The target is a Fic family protein from Bacteroidales, and the stretch shown may be only one domain of it. Many Fic proteins modify other proteins by attaching part of a nucleotide, often AMP, to them. The binder is a nanobody, a small single-domain antibody that reaches its target mainly through three loops, CDR1, CDR2 and CDR3. Every structure and every outcome here comes from computer prediction; none has been measured at the bench.

Target sequence: MLIQKMEDSYMTMRDMADVCDIKDLKYFRESYIIPPLEDELIERLYSNQPKHPKQKYRLTEAAKEWLTGKN

Starting nanobody sequence: QVQLVESGGGSVQAGGSLRLSCAASGQTSRIIAMGWFRQAPGKEREGVAALFSGGPLIYYADSVKGRFTVSLDNAKNTVYLQMNSLKPEDTALYYCAAGVKERDSRSRPIPILYWGQGTQVTVSA

Modelled complex:
């Protein structure tokens, strides 16, 4: 599933959308990318270039810690 | 402060279904994740299912995939866990948890978990 793949690997938005079987990339960005970026649950590979053509995303350390339930 | 009230636990035969509910109150606007953990006797607490950032980014433990469904009613700040095809191995105390983003004195993000009291789920063979 998507979250498990993002724990140790950066993924492009297209790869993430494919895992979720979502073809509408605008909807995917607005629903799956922007909110968790704002919540700091995922992070960009190229943090200084938000629109980088090879941009990728992964879970933050905070999100991974939350999943352990040991906080 | 966030308060969580769980309901829906109980006893069921293997193959049965239960639906857990968890209503959040208090400073709910700061919640960025909601989900379920469980602890069986003699084991550590483990994550079961969670929703991040209000909905579509969802986690499931491998042991429950295809059988459990987590969902959120944003208007009620209530997270649900629909548990189908229950197995004796699912027997545990189930805890609702809410993740709140706080920052320490140096503005670094600190993921804080608020916990419910737990609701018992017992699945008999």
């Amino acid at each position: 599933m998507l979250i498990q793949k993002m724990e140790d690997s950066y993924m492009t938005m297209r790869d993430m959308a494919d895992v979720c079987d979502i073809k509408d990339l605008k909807y995917f960005r607005e629903s799956y990318i922007i909110p968790p970026l704002e919540d700091e649950l995922i992070e960009r590979l190229y943090s200084n270039q938000p629109k980088h053509p090879k941009q990728k995303y992964r879970l933050t350390e905070a999100a991974k810690e939350w999943l352990t339930g040991k906080n | 402060q966030v308060q969580l009230v769980e309901s829906g636990g109980g006893s069921v035969q293997a193959g049965g279904s239960l639906r857990l509910s968890c209503a959040a109150s208090g400073q709910t606007s700061r919640i960025i994740a909601m989900g379920w953990f469980r602890q069986a006797p003699g084991k550590e607490r483990e994550g079961v299912a969670a929703l991040f950032s209000g909905g579509p980014l969802i986690y499931y433990a491998d042991s429950v995939k295809g059988r459990f469904t987590v969902s959120l009613d944003n208007a009620k700040n209530t997270v649900y866990l629909q548990m189908n095809s229950l197995k004796p191995e699912d027997t545990a105390l189930y805890y609702c948890a809410a993740g709140v983003k706080e920052r320490d004195s140096r503005s670094r993000p600190i993921p804080i978990l608020y916990w419910g009291q737990g609701t018992q789920v017992t699945v008999s063979a």

Residues are numbered straight along each chain as shown, not by an antibody scheme.

The site on the target is mixed. Its greasy part includes Ile3, Leu41, Trp66 and Leu67, with Pro35 and Pro36 close to one edge. Beside this runs an acidic stretch, Glu38, Asp39 and Glu40, and the chain's tail adds Gly69, Lys70 and Asn71. In the starting model, the nanobody's CDR2 covers much of the greasy surface, while Lys101 and Arg103 of CDR3 face the acidic stretch.

Each design below changes the parent, meaning the best design so far. A design that ranks above the parent replaces it; otherwise the parent stays. Try to answer each question before reading on.

Start with Tyr59Leu/Ala97Met/Pro109His. In the parent, the binder's Tyr59 in CDR2 lies against target Ile3, Gln4 and Leu67. In CDR3, Ala97 only grazes Trp66 and Pro109 rests on Glu40. Would these changes hurt the binder's grip on the target? Yes, the model predicts much weaker binding, and the parent stays. It gives no reliable placement for the three new side chains, so the contacts can't say which change matters. One possible factor is that Leu59 lacks tyrosine's aromatic ring and polar hydroxyl.

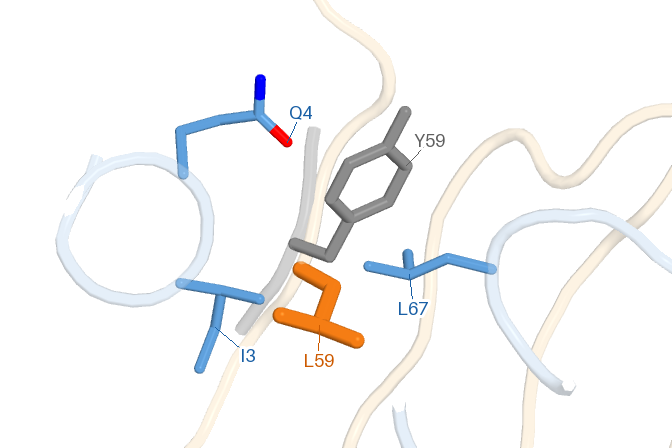
Tyr59Leu in close-up, with the old side chain in gray, the new one in orange and target residues Ile3, Gln4 and Leu67 in blue. Only one of the repeated predictions is pictured each time, with dashes for its possible hydrogen bonds; some don't hold up in repeat predictions, and the text doesn't count them.

Now a single change, Ser53Gly. Ser53 in CDR2 packs against target Pro35 and Pro36 and hydrogen-bonds to Asp39. Pick the right word for this variant's binding: stronger or weaker? Weaker, by prediction, so the parent is kept. Gly53 makes only slight contact with the two prolines, Asp39 and Leu41. Glycine has no side chain to replace serine's hydrogen bond, which probably contributes. The binder's Pro111 also loses a backbone hydrogen bond to target Asn71.

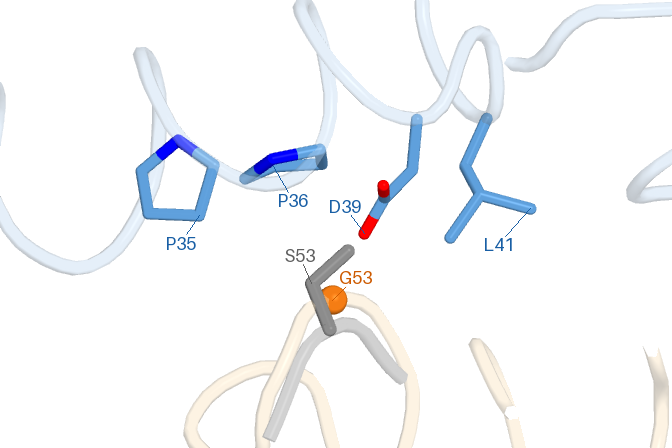
Ser53Gly beside target residues Pro35, Pro36, Asp39 and Leu41.

What if position 53 gets bigger instead? The design is Ile32Tyr/Met34Leu/Ser53Trp. Ile32 in CDR1 packs on target Asp39 and Leu41, Met34 makes slight contact with Trp66, and Ser53 has the contacts just described. Would you expect this to destabilise the binder–target complex? Yes, the complex is predicted to be strongly destabilised, and the parent stands. The new side chains have no dependable modelled positions. Tryptophan is far larger than serine, so crowding is a fair guess, but three changes came together.

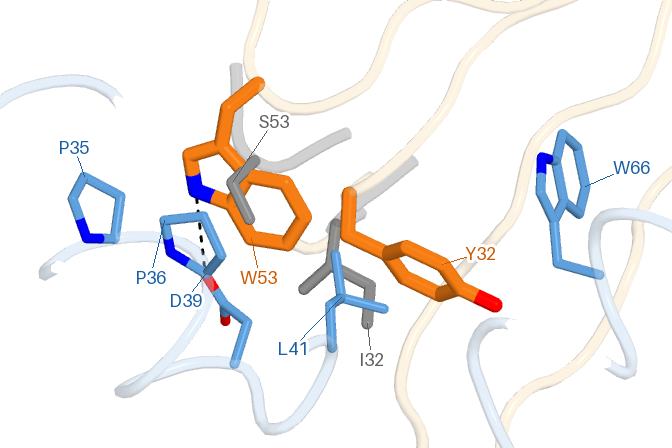
Ser53Trp and Ile32Tyr near target residues Pro35, Pro36, Asp39, Leu41 and Trp66.

Next comes Ile32Asn/Ala33Gly/Tyr59Asp. Ile32 touches target Asp39 and Leu41, Ala33 packs on Trp66, and Tyr59 covers Ile3, Gln4 and Leu67. Would this variant hurt the binder's grip? Yes, it is expected to weaken binding, and the parent is unchanged. The model again leaves the new contacts uncertain. A charged Asp59 is likely a poor match for greasy Ile3 and Leu67, though the other two changes may share the blame.

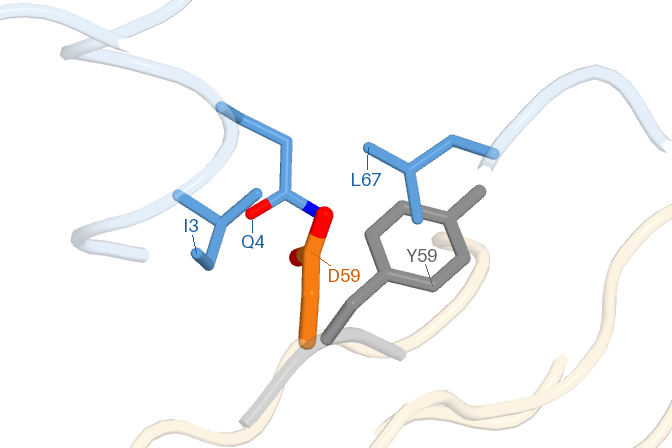
Tyr59Asp, laid onto the earlier design's pose, with target residues Ile3, Gln4 and Leu67.

Tyr59Met tests position 59 alone, where the tyrosine packs on target Ile3, Gln4 and Leu67. Stronger or weaker? Weaker, the model predicts, so the parent holds. Met59 still packs on Ile3 and Leu67 but gives up Gln4. Elsewhere, the binder's Ser53 loses its packing on Pro36, and Pro111 loses its backbone hydrogen bond to Asn71. Methionine is greasy and flexible but has no aromatic ring or hydroxyl, which may be why it is a poor stand-in.

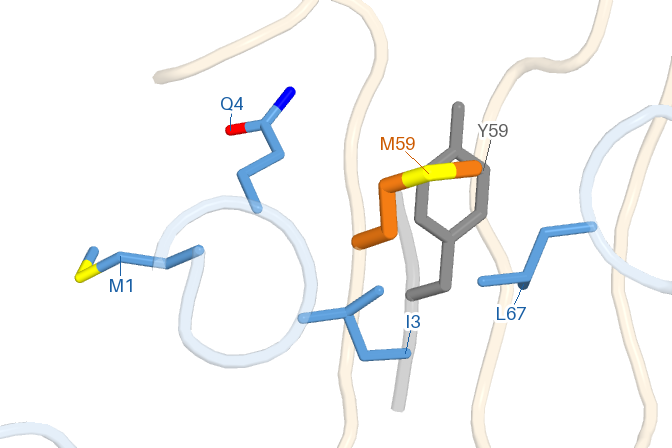
Tyr59Met beside target residues Met1, Ile3, Gln4 and Leu67.

Phe52Leu/Leu113Gly trims two greasy side chains. Phe52 in CDR2 packs on target Ile3, Leu41 and Leu67; Leu113 in CDR3 packs on Trp66, Gly69 and Asn71. Would you expect this to destabilise the complex? No, the complex is predicted to be much more stable, and this design becomes the parent. That is surprising from the contacts alone: Leu52 keeps only Leu41, Gly113 just brushes Trp66, and Pro111 loses its backbone bond to Asn71. One clear gain is a salt bridge between the binder's Lys101 and target Glu40, a pairing of opposite charges. Which of the two changes helps is not known.

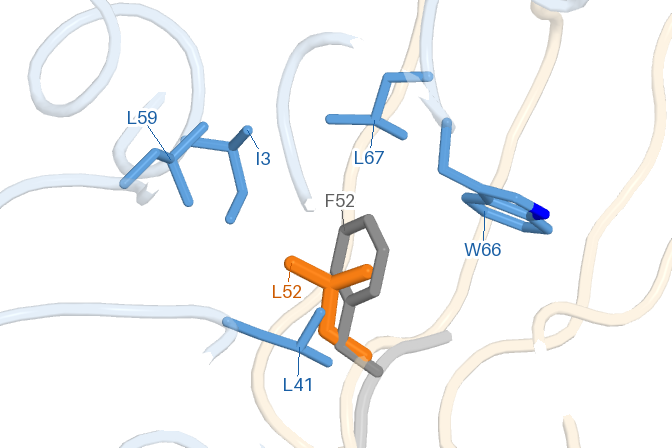
Phe52Leu among target residues Ile3, Leu41, Leu59, Trp66 and Leu67.

From this new parent, take Ile32Leu/Ser53Glu/Tyr59Arg. The old residues touch target Asp39 and Leu41 (Ile32), Pro35, Pro36 and Asp39 (Ser53), and Ile3, Gln4 and Leu67 (Tyr59). Does the variant hurt the grip? Yes, binding is predicted to be far weaker, and the parent stays. Arg59 does find a salt bridge with target Glu7, and it still packs on Ile3 and Leu67. But Glu53 sits close to Asp39, where two negative charges should repel, and Leu32 has only faint contact with Asp39 and Leu41.

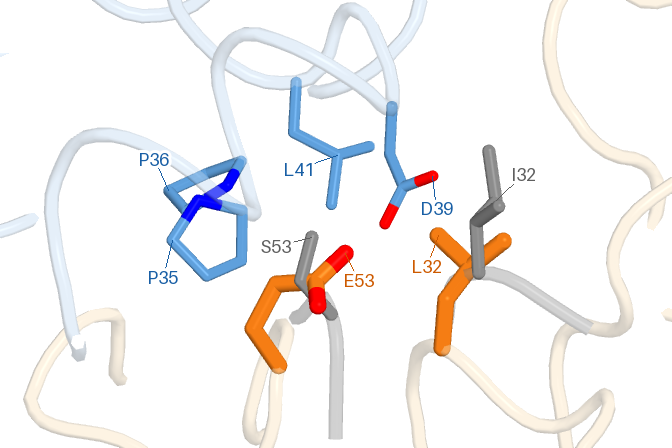
Ser53Glu and Ile32Leu near target residues Pro35, Pro36, Asp39 and Leu41.

Ala50Ile/Pro56Leu enlarges one small CDR2 residue and replaces a proline. Ala50 packs on target Trp66, and Pro56 on Ser31 and Tyr32. Stronger or weaker? Much weaker, by prediction, so the parent remains. Ile50 adds Leu67 to its contacts, and Leu56 swaps Ser31 for Pro35. Meanwhile the binder's Arg45 loses a hydrogen bond to the backbone of Gly69, and Pro111 loses Trp66. The bulkier Ile50 may disturb a close fit, but the pair can't be separated.

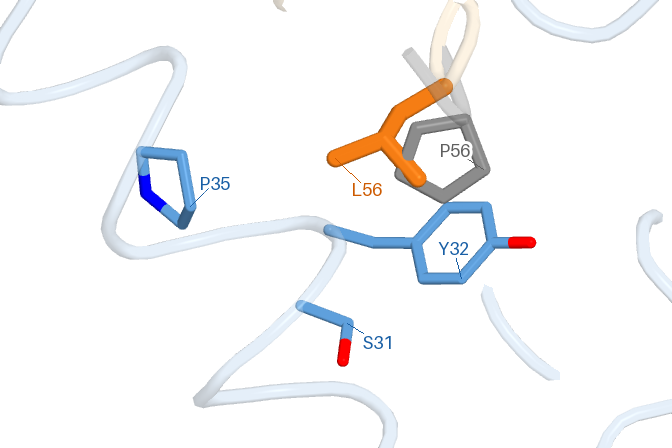
Pro56Leu beside target residues Ser31, Tyr32 and Pro35.

Leu52Phe/Lys101Arg returns position 52 to its starting residue. In the parent, Leu52 packs on target Leu41, while Lys101 hydrogen-bonds to the backbone of Glu38 and forms a salt bridge with Glu40. Is the complex destabilised? Yes, that is the prediction, and the parent is retained. Phe52 touches more of the target: Ile3, Leu41, Trp66 and Leu67. Arg101 keeps the positive charge but pairs with Asp39, losing both of lysine's listed bonds. Pro111 also comes away from Ala62 and Trp66. The lost bonds may outweigh the added packing.

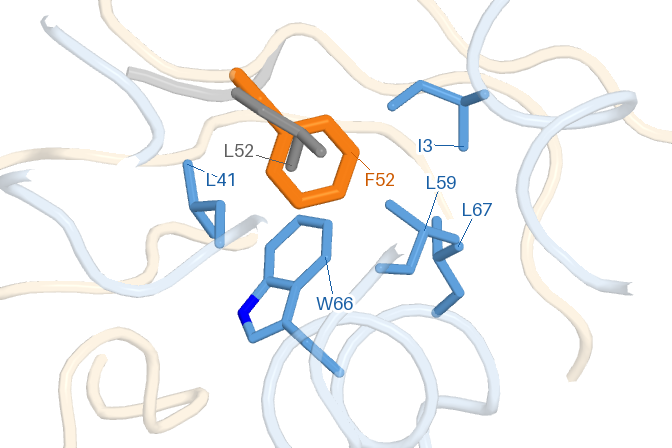
Leu52Phe with target residues Ile3, Leu41, Leu59, Trp66 and Leu67.

Pro56Ala stands alone. Pro56 packs on target Ser31 and Tyr32. Would the smaller residue hurt the binder's grip? No, it is predicted to improve it, and the design becomes the parent. Ala56 keeps Tyr32 and trades Ser31 for Pro36, while the binder's Pro111 loses its packing on Trp66. This tally doesn't explain the gain. Alanine is smaller and less rigid than proline, which may let the loop settle better.

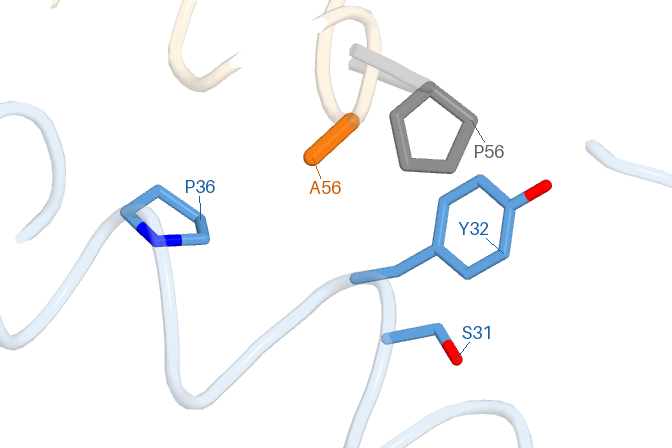
Pro56Ala near target residues Ser31, Tyr32 and Pro36.

Ile58Thr/Pro111Val/Ile112Val follows. Ile58 in CDR2 lightly touches target Met1 and Ile3, Pro111 packs on Ala62, and Ile112 has no lasting contact. Stronger or weaker? Stronger, the model predicts, and this is the new parent. Thr58 now bonds backbone to backbone with Met1 and Ile3, and its side chain adds a hydrogen bond to Met1's backbone. Val111 packs on both Ala62 and Trp66, Val112 still touches nothing steadily, and Ala56 gains a backbone bond with Met1. Threonine's polar side chain can make a bond that isoleucine's cannot, a likely part of the gain, though the changes were never tried apart.

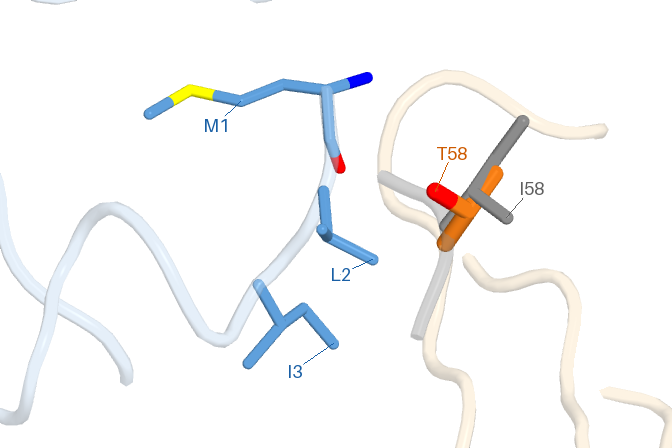
Ile58Thr beside target residues Met1, Leu2 and Ile3.

Consider Ser53Gly/Tyr59Ala/Gly113Leu. Ser53 still packs on target Pro35 and Pro36 and bonds to Asp39, Tyr59 now packs on Gln4 and Leu67, and Gly113 grazes Trp66 and Asn71. Would these changes destabilise the complex? Yes, by prediction, and the parent stays. Leu113 regains packing on Trp66, Gly69 and Asn71, but Gly53 has only marginal contact and Ala59 reaches just Ile3. The binder's Phe37 also loses Trp66, and Ala56 its backbone bond with Met1. Two side chains cut short probably cost more than one leucine returns.

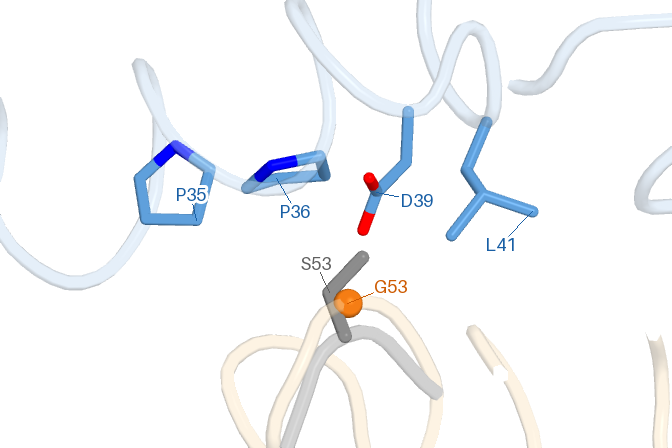
Ser53Gly with target residues Pro35, Pro36, Asp39 and Leu41.

Leu52Val/Leu57Phe shrinks one CDR2 residue and enlarges another. Leu52 packs on target Ile3, Leu41 and Trp66; Leu57 packs on Ile3, Pro36 and Ile42. Does this hurt the grip? Yes, binding is predicted to be far weaker, and the parent is kept. Phe57 gathers many contacts, with Leu2, Ile3, Met6, Met16, Tyr32, Pro36 and Ile42, yet Val52 keeps only Leu41, and Ala56 loses its backbone bond with Met1. Valine's shorter side chain may explain the contacts lost at 52. More contacts at 57 evidently don't rescue the prediction.

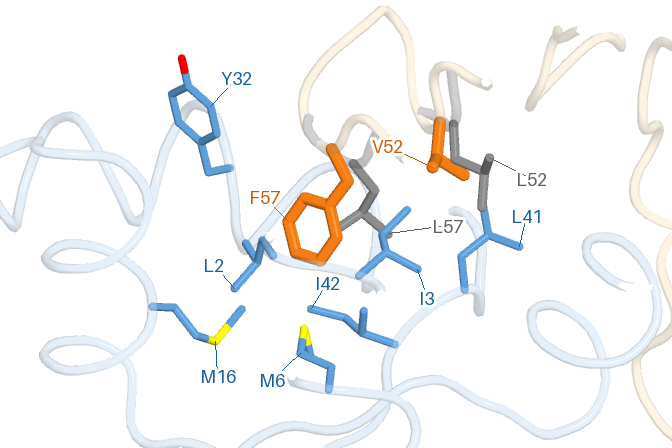
Leu57Phe and Leu52Val among target residues Leu2, Ile3, Met6, Met16, Tyr32, Leu41 and Ile42.

With Ala50Leu/Ser53Arg, a positive charge arrives near the acidic stretch. Ala50 packs on target Trp66; Ser53 packs on Pro35 and Pro36 and bonds to Asp39. Stronger or weaker? Much weaker, by prediction, leaving the parent in place. Arg53 does form the salt bridge with Asp39 that its charge allows, but it leaves both prolines. Leu50 adds Leu67, while the binder's Leu52 loses Trp66 and Ala56 loses both Met1 and Pro36. The larger side chains may be disturbing their neighbours.

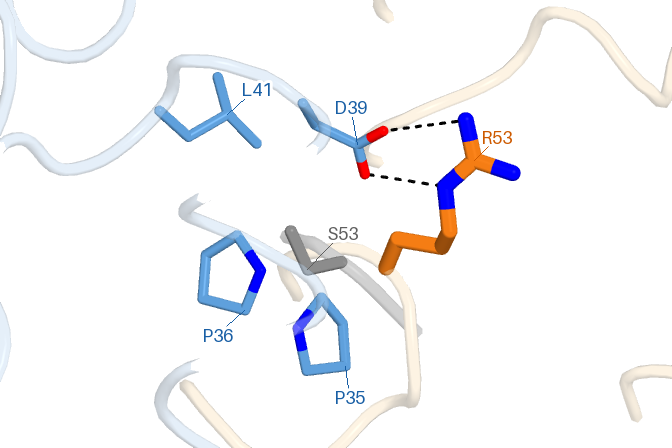
Ser53Arg beside target residues Pro35, Pro36, Asp39 and Leu41.

Leu52Phe/Ser53Pro changes two neighbours. Leu52 packs on target Ile3, Leu41 and Trp66, and Ser53 on the two prolines, with its bond to Asp39. Is the complex destabilised? Yes, strongly, the model predicts, and the parent holds. Phe52 packs on Ile3, Leu41 and Leu59 but leaves Trp66. Pro53 has no lasting contact, and its side chain cannot hydrogen-bond to Asp39, a probable part of the loss. Ala56 and Thr58 also give up bonds to Met1.

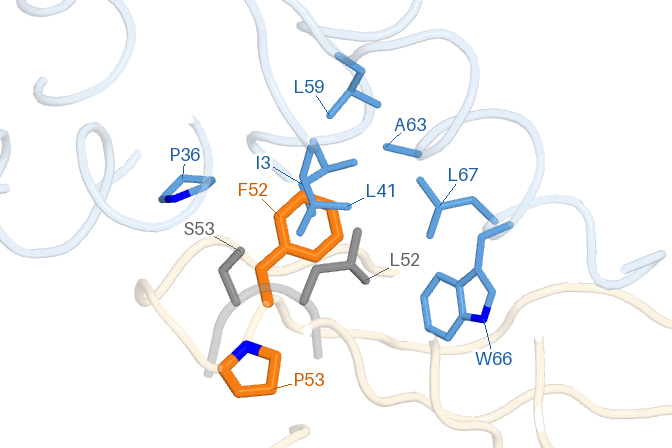
Leu52Phe and Ser53Pro near target residues Ile3, Pro36, Leu41, Leu59, Ala63, Trp66 and Leu67.

Gly35Leu is a single change in CDR1, where the glycine only skims target Trp66. Would a larger residue hurt the grip? Yes, binding is predicted to be much weaker, and the parent stays. Leu35 itself packs on Trp66 and Leu67, but the binder's Ala33, Phe37 and Ala50 all lose their packing on Trp66. The likely reason is size: the leucine takes up room its neighbours were using.

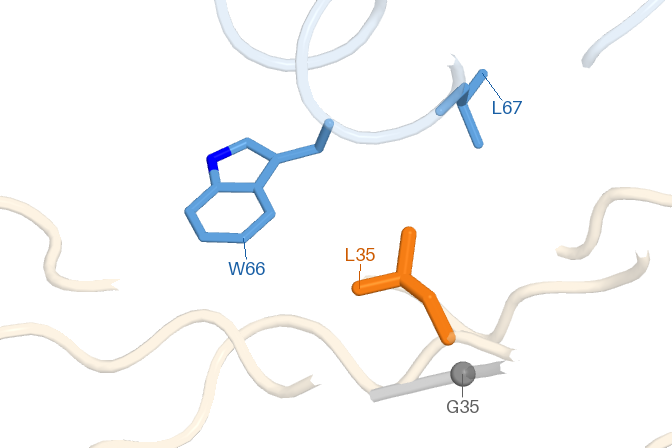
Gly35Leu beside target residues Trp66 and Leu67.

Gly99Ile asks a similar question in CDR3, where Gly99 also makes only light contact with target Trp66. Stronger or weaker? Weaker, according to the model, so the parent remains. Ile99 packs on Trp66, but Leu52 loses that same residue, and Lys101 loses its packing and salt bridge with Glu40. The added bulk seems to gain one contact at the expense of others.

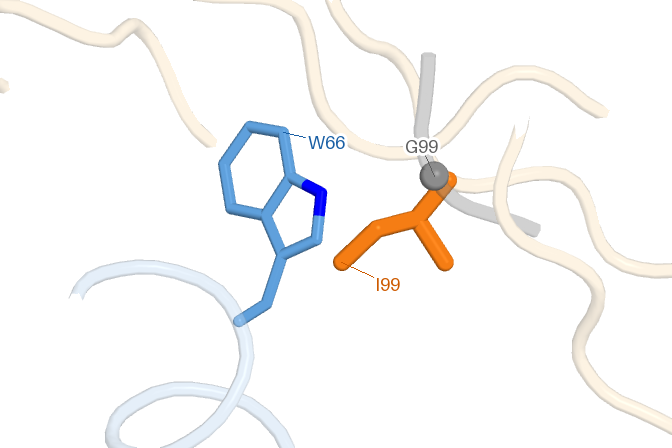
Gly99Ile next to target residue Trp66.

Ala33Leu/Ser53Ile/Pro109Thr spans all three loops. Ala33 packs on target Trp66, Ser53 on Pro35 and Pro36 with its bond to Asp39, and Pro109 on Glu40. Would you expect a destabilised complex? Yes, strongly so by prediction, and the parent is unchanged. Leu33 adds Leu41, and Thr109 adds a hydrogen bond to Glu40. Ile53, however, just touches Asp39, and its greasy side chain cannot replace serine's hydrogen bond, which likely counts against it. Leu52 also loses Trp66.

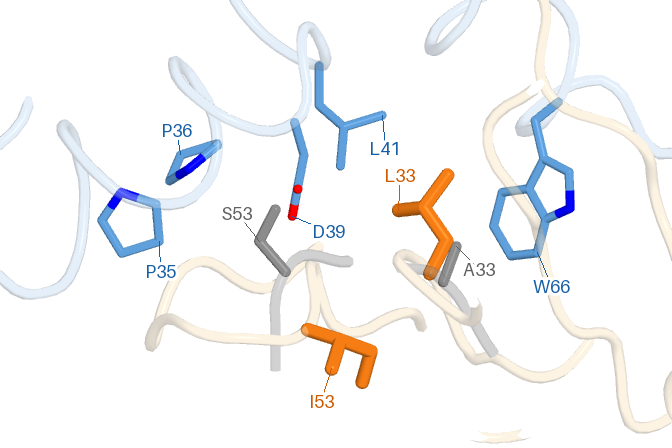
Ser53Ile and Ala33Leu with target residues Pro35, Pro36, Asp39, Leu41 and Trp66.

Gly99Ala makes the smallest possible addition at position 99, where the glycine lightly touches target Trp66. Does it hurt the binder's grip? Yes, it is predicted to weaken binding, and the parent stays. Ala99 packs on Trp66, but Leu52 no longer does, and the backbone bonds that Ala56 and Thr58 make with Met1 disappear. Even one added methyl group may be too much here.

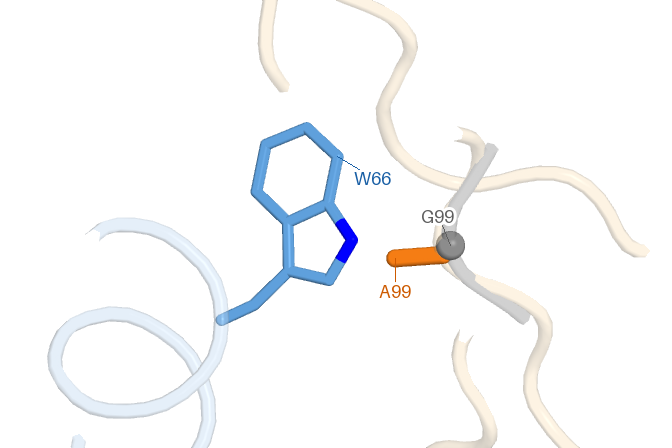
Gly99Ala next to target residue Trp66.

The best design is therefore the parent that carries Phe52Leu, Leu113Gly, Pro56Ala, Ile58Thr, Pro111Val and Ile112Val. Its binding is predicted to be far stronger than the starting nanobody's.

Final nanobody sequence: QVQLVESGGGSVQAGGSLRLSCAASGQTSRIIAMGWFRQAPGKEREGVAALLSGGALTYYADSVKGRFTVSLDNAKNTVYLQMNSLKPEDTALYYCAAGVKERDSRSRPIVVGYWGQGTQVTVSA

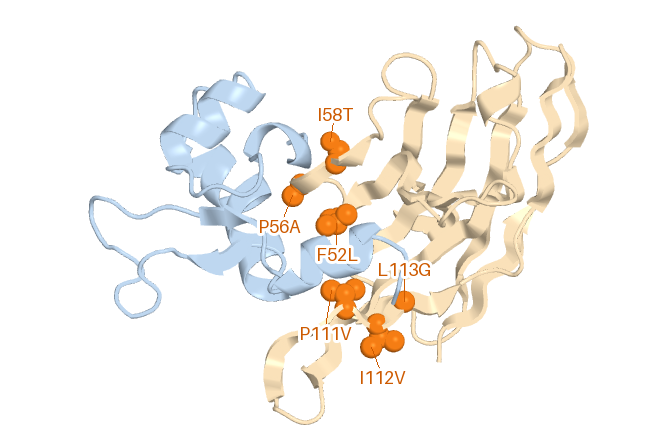
The whole final complex, target in pale blue and binder in pale orange, with side chains that differ from the start shown as orange spheres.

What does this target want from a binder, as far as the predictions go? Around Trp66 they favor small residues. Glycine is preferred at 35 and 99, where single changes to anything larger score worse. Alanine looks best at 50 and 33, though its replacements there were tested only alongside other changes. A new contact with Trp66 is no bargain if neighbouring residues lose theirs.

At position 53, facing Pro35, Pro36 and Asp39, they favor serine: small, and able to hydrogen-bond. Glycine alone is worse, and designs with larger, charged or greasy residues there also fail, though always in company. At 59, tyrosine beats methionine directly, and no design with another replacement does better. Ile32, Leu57 and Pro109 are also best left alone, on less certain evidence.

Leucine at 52 and glycine at 113 arrive together in a large predicted gain, and designs that undo either one do worse, again with other changes present. Alanine at 56 earns its place alone. Threonine at 58, with its bonds to Met1, comes in a helpful trio with the valines at 111 and 112, so its own share is unknown.

Against the acidic stretch, positive charge makes sense: Lys101 reaches Glu38 and Glu40, and Arg103, never varied, pairs with Glu40. Avoid negative charge near Asp39, avoid bulk around Trp66, and don't judge a change by its own new contacts without checking what its neighbours lose.